Client: The target is [ribosomal protein bS18]-alanine N-acetyltransferase from Betaproteobacteria.

Target sequence: MNAVLQPRPGRRPMTVGDLDAVVAIEQRAYSHPWSRGNFTDSLAAAYLAELWFDENGSEVLGYLVAMAGVDELHLLNITVAPEHQGRGLGRQMMASLREHALAQGAATLWLEVRASNQRAQALYRGLGYTQVGLRRGYYPALQRREDAVVMSLALGPAAEAGGLHAVD

Starting minibinder: MREFFEKATPEDRRAVIAALPQVLELFHAKKSGDVTLTVVGEEFTFHVSNKEDARAVFHILLEWRRMI

Co-folded model of the target and the binder:
């Protein structure tokens, strides 16, 4: 007998009213979390900020924040609540990010990830991201600052062909 | 320059955030111009004359935004 599977998580734009829950998750998820001010400043600047929630809309499961650049979309924060990790939500959220980038006509998605975060790097590589750089000592850490791996994803063959970047 | 940005304040973060759309505006308008901001008491001016400049300056300012 097959059980009914749980409904898929919902998603919507993040608002200021969500920040108590978002900050609580952020503090549980990282040793060096974003501040509440970082989130409020991002929302005030109209960055892409997407909230993921359970079927009742009462529990935040994760969130992402991204900023549009020069024919680019830059992922600034992507977080799955620790108690909900390992269940494919991160992959679904990265798919949503890609949908947003395509809708905006971005040619490239960019992100940074801690060098020690092998799980996230493996996820990004599986989604087609490649390392394009290293930023030494970018992230704070307990004893010494940690490097950031810079990764990017080229969007579509036409975008990769460089029509958008034909200037010199 | 990590040590420089460790002294940065929320007001410095907001200055960087405000500068980012100015770069994009020059790019979209296909105009040359300067983007000027003060961070940790120091004034910086970035000249944007083409798409490559806009992208490079945007990446610098975004890196600053992430450090603050």

Consultant: None of these binders has been made or tested; all structures and binding effects are predictions.

Client: What does K51M do?

Consultant: It brings a large predicted loss. K51, in the binder's third helix, lies against target V70 and forms a salt bridge with D71. With methionine, no reliable binding arrangement emerges, probably because a neutral side chain cannot supply that charge pair.

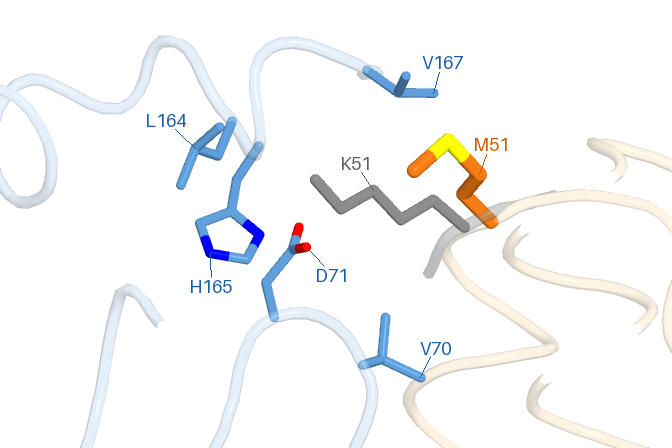
K51M is overlaid on the earlier pose near target V70 and D71, with the old side chain gray, the new one orange and target residues blue. Throughout, dashed lines are the polar contacts of just the one model drawn; only those that persist from model to model count as bonds in the text.

Client: And H59T/E63I?

Consultant: The pair is expected to hurt badly. In helix 3, H59 hydrogen-bonds to target E72 and rests against H74 and W110, while binder E63 meets target R135. The variant has no dependable placement. Both new side chains are β-branched and may suit a helix poorly, but their effects cannot be separated.

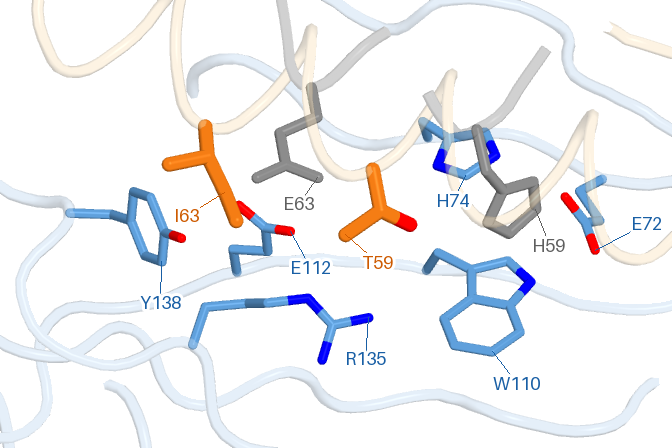
H59T/E63I is shown with target E72, H74, W110 and R135.

Client: How about A54Y?

Consultant: It is predicted to improve binding and becomes the current lead. This helix 3 position only grazes target V70, as either alanine or tyrosine, though binder L62 gains contact with target M67. The benefit may be indirect, since the tyrosine's own contacts do not explain it.

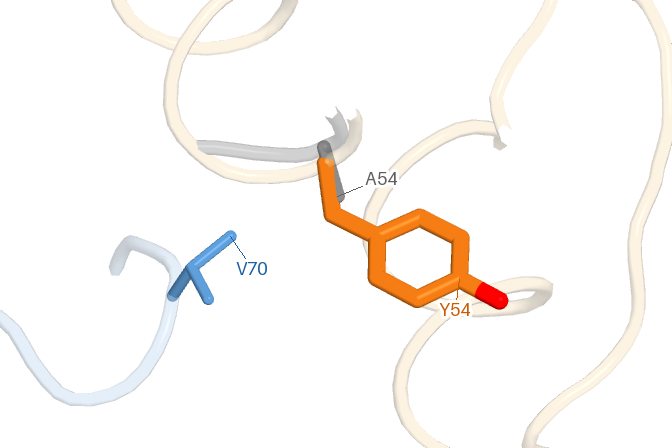
A54Y appears beside target V70.

Client: What happens with F27V/F58N?

Consultant: A large loss is predicted. F27, in binder helix 2, touches target V70 and D71, while F58, in helix 3, covers target M67, G69 and V70. No convincing complex forms, perhaps because removing both rings strips the packing around this target loop.

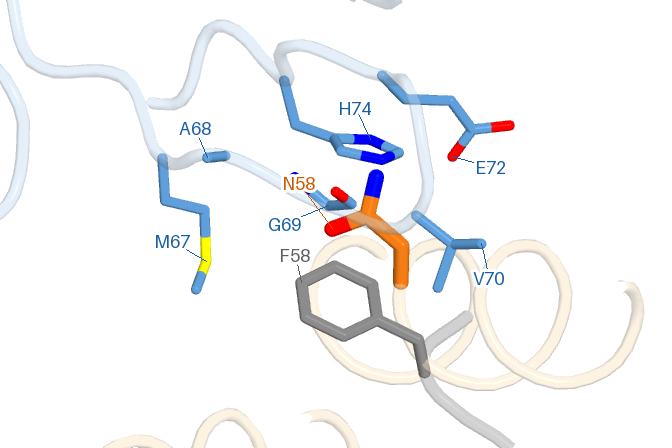
F58N is overlaid on the earlier pose near target M67, G69 and V70.

Client: Does A56E matter?

Consultant: It is predicted to be harmless but no help, so it is not kept. Neither side chain at this helix 3 position makes lasting contact with the target, which probably explains the indifference.

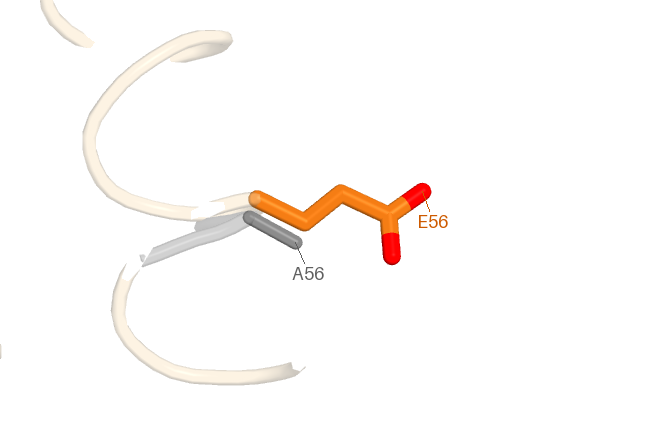
A56E is shown with no target residue close enough to draw.

Client: What about R65V?

Consultant: That is predicted to impair binding severely. From helix 3, R65 hydrogen-bonds to target N38 and S42. Valine has neither the reach nor the polar groups for this, a likely reason the variant finds no clear position on the target.

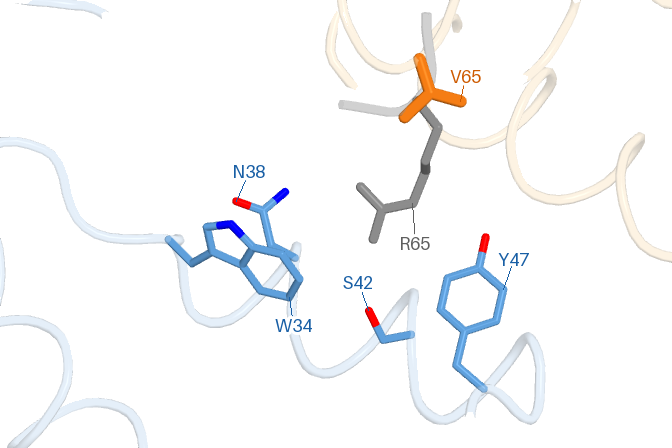
R65V appears with target W34, N38, S42 and Y47.

Client: And P21E/E63D?

Consultant: Together they give a predicted gain, and both join A54Y in the current lead. In helix 2, P21 has no steady contact, whereas E21 brushes target A45. The shorter D63 keeps the salt bridge to target R135, despite sitting near the like-charged E112. Binder F58 gains target H74, and binder L24 loses target V70. Neither replacement can take the credit alone.

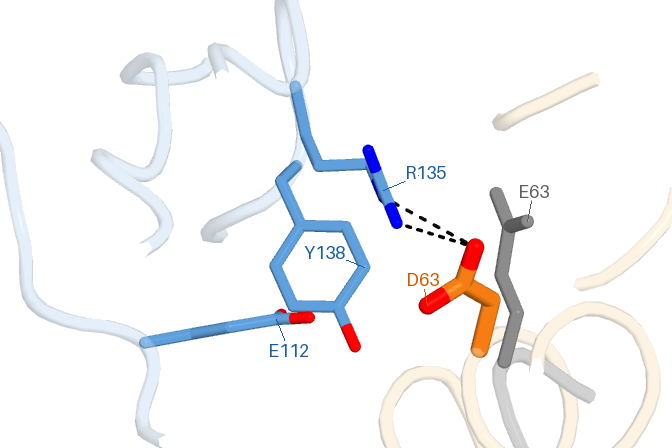
E63D is shown with target E112, R135 and Y138.

Client: How does F27A/R65N fare?

Consultant: It is predicted to be very harmful. A27 barely reaches target V70, and N65 only skims target N38 and Y47, without arginine's hydrogen bonds. The binder shifts: its I17 leaves target D41, and its Y54 and R55 lose their packing against target V70. Shortening both side chains seems to unsettle the wider interface.

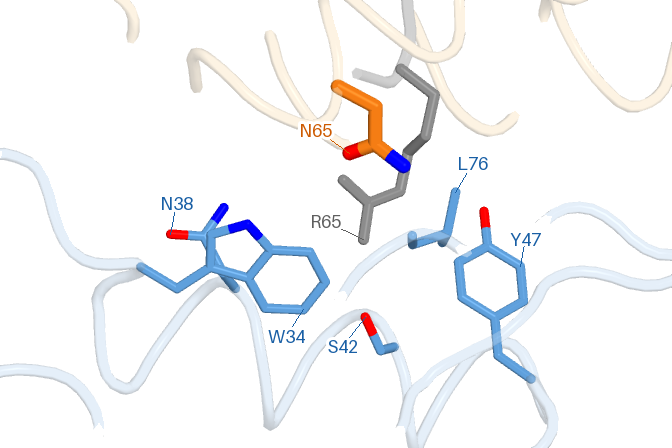
R65N appears with target N38, S42 and Y47.

Client: What does F4L do?

Consultant: It is expected to hurt greatly. F4, in binder helix 1, has no steady target contact, yet leucine leaves no reliable complex. The contacts do not explain this; the ring may support the binder's own fold.

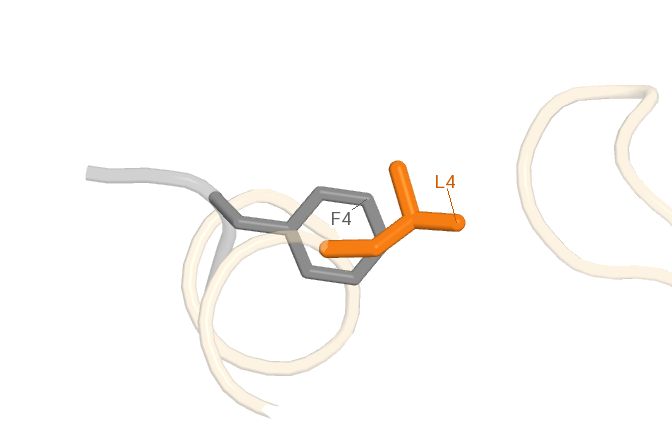
F4L is overlaid on the earlier pose, with no target residue close enough to draw.

Client: And F27Y?

Consultant: Predicted binding is about unchanged, so the current lead keeps phenylalanine. Tyrosine preserves the contact with target V70 and adds a hydrogen bond to D71, while binder L24 regains target V70. The new bond may merely repay the cost of taking polar groups out of water.

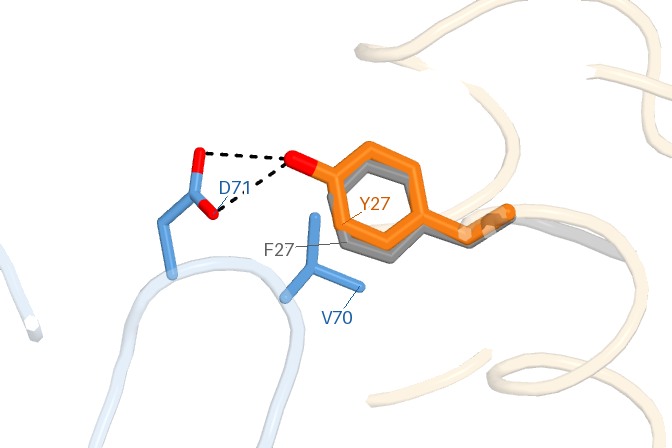
F27Y is shown beside target V70 and D71.

Client: What comes of F27I/D63E?

Consultant: A large predicted loss. In the current lead, F27 meets target V70 and D63 pairs with target R135, but this variant cannot be placed with confidence. Earlier leads accommodate glutamate at 63, so suspicion falls on the isoleucine, although the variant does not isolate it.

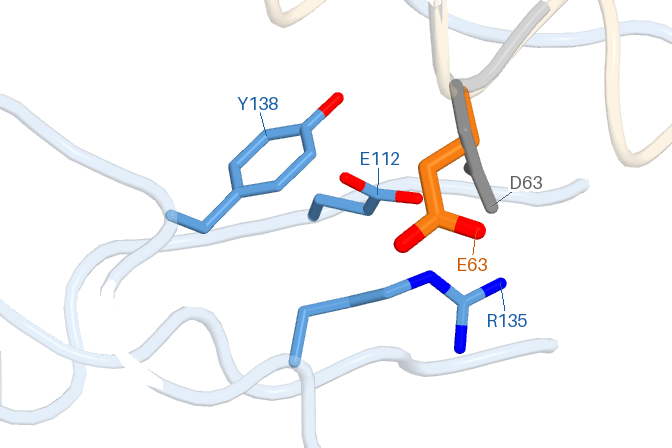
D63E is overlaid on the earlier pose near target E112, R135 and Y138.

Client: What about F58N by itself?

Consultant: Alone, it is predicted to impair binding sharply. The binder's ring lies across target M67, G69 and H74, and with asparagine no credible arrangement remains. A small polar amide is probably a poor substitute for that broad nonpolar surface.

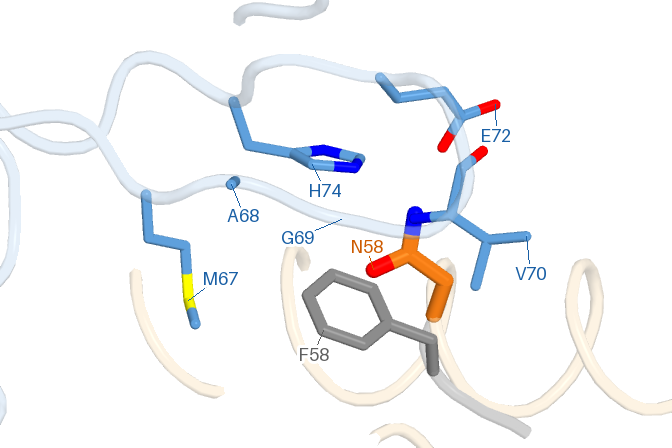
F58N is overlaid on the earlier pose near target M67, G69 and H74.

Client: And F27M/R65E?

Consultant: That combination is predicted to be strongly harmful. It removes the ring beside target V70 and the arginine bonded to target N38 and S42, leaving the placement uncertain. Glutamate cannot donate those hydrogen bonds, though either replacement could be responsible.

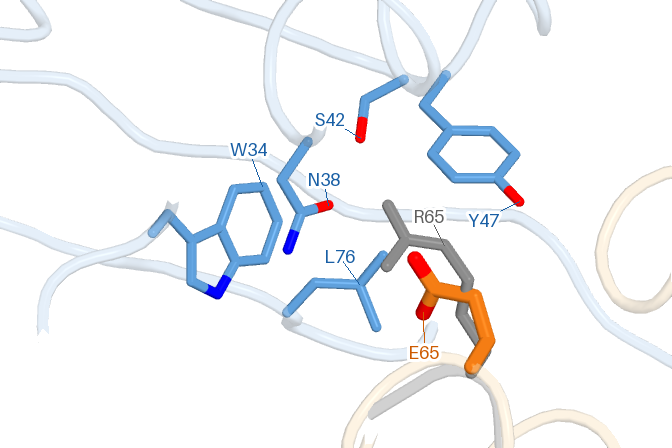
R65E is overlaid on the earlier pose near target N38 and S42.

Client: How does R2H/D63T compare?

Consultant: It is expected to hurt considerably. R2, in helix 1, touches target R145 despite their like charges, and binder D63 pairs with target R135. No trustworthy complex emerges. Losing the salt bridge is a plausible cause, but the histidine may contribute too.

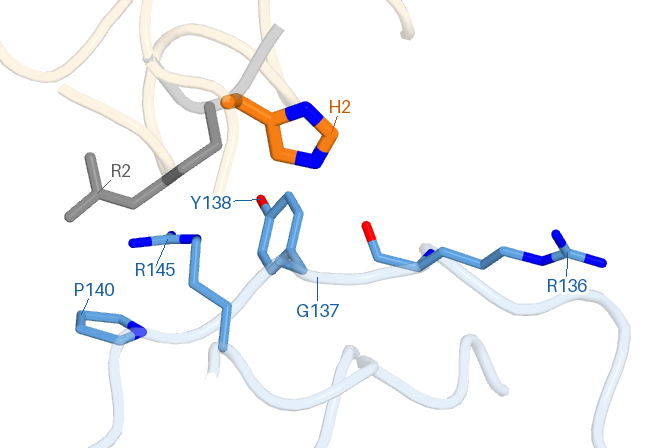
R2H is overlaid on the earlier pose near target G137, Y138 and R145.

Client: What about R2M/R55E?

Consultant: The predicted loss is large. M2 loses touch with target R145. In helix 3, R55 hydrogen-bonds to the target's V70 backbone and forms a salt bridge with E72, whereas E55 hardly reaches V70. The binder moves, separating its Y54 from target V70, its D63 from target R135 as a charge pair, and its R66 from target Y138. Charge reversal near the acidic E72 is a likely contributor, though it is not isolated.

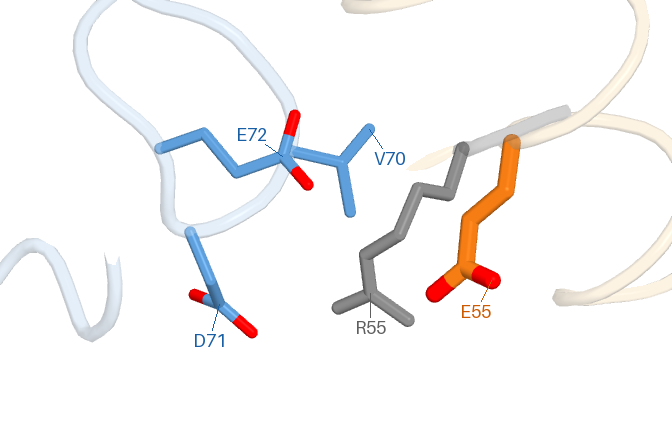
R55E appears with target V70, D71 and E72.

Client: And F27M alone?

Consultant: It is predicted to impair binding greatly. With methionine replacing the ring against target V70, the binder has no well-defined position. Since tyrosine is tolerated, this site appears to need an aromatic ring, with hydrophobicity alone being insufficient.

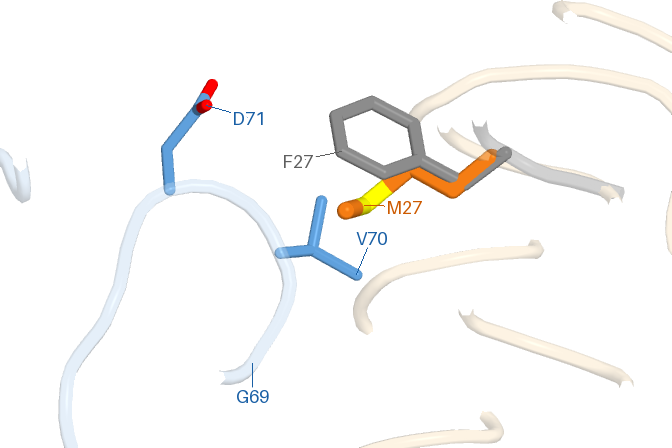
F27M is overlaid on the earlier pose near target G69, V70 and D71.

Client: Which design comes out best overall?

Consultant: The one carrying P21E/A54Y/E63D, with a confidently modelled interface and a large predicted gain over the start.

Final sequence: MREFFEKATPEDRRAVIAALEQVLELFHAKKSGDVTLTVVGEEFTFHVSNKEDYRAVFHILLDWRRMI

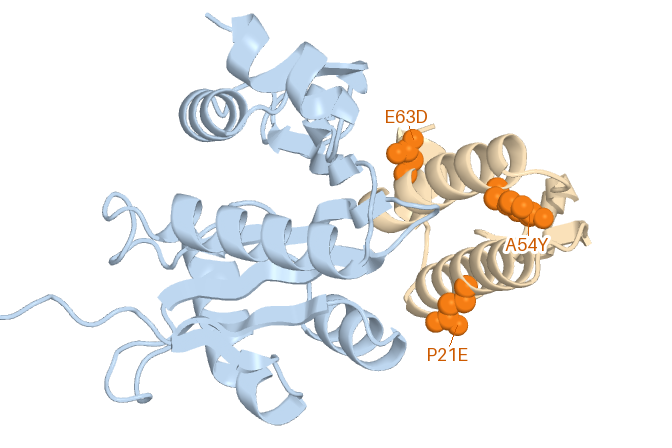
The whole final complex shows the target in pale blue, the binder in pale orange and the P21E/A54Y/E63D side chains as orange spheres.

Client: So what does this target want from a binder?

Consultant: The predictions favor aromatic packing around target M67, G69 and V70, supplied by binder F58, Y54, and phenylalanine or tyrosine at 27. They also favor well-matched polar partners: binder K51 for target D71, and the long hydrogen-bond donor R65 for target N38 and S42.

Paired replacements give less direct support for binder R55 and H59 near target E72, and for an acid at 63 facing target R135, best as aspartate together with binder E21. Binder R13 and R14 pair with target D41, and binder R66 with target E112, but no variant probes them.

The predictions argue against nonaromatic residues at binder position 27, a small polar residue at 58, neutralizing K51 or shortening R65. They also favor keeping F4, even though it makes no steady contact with the target.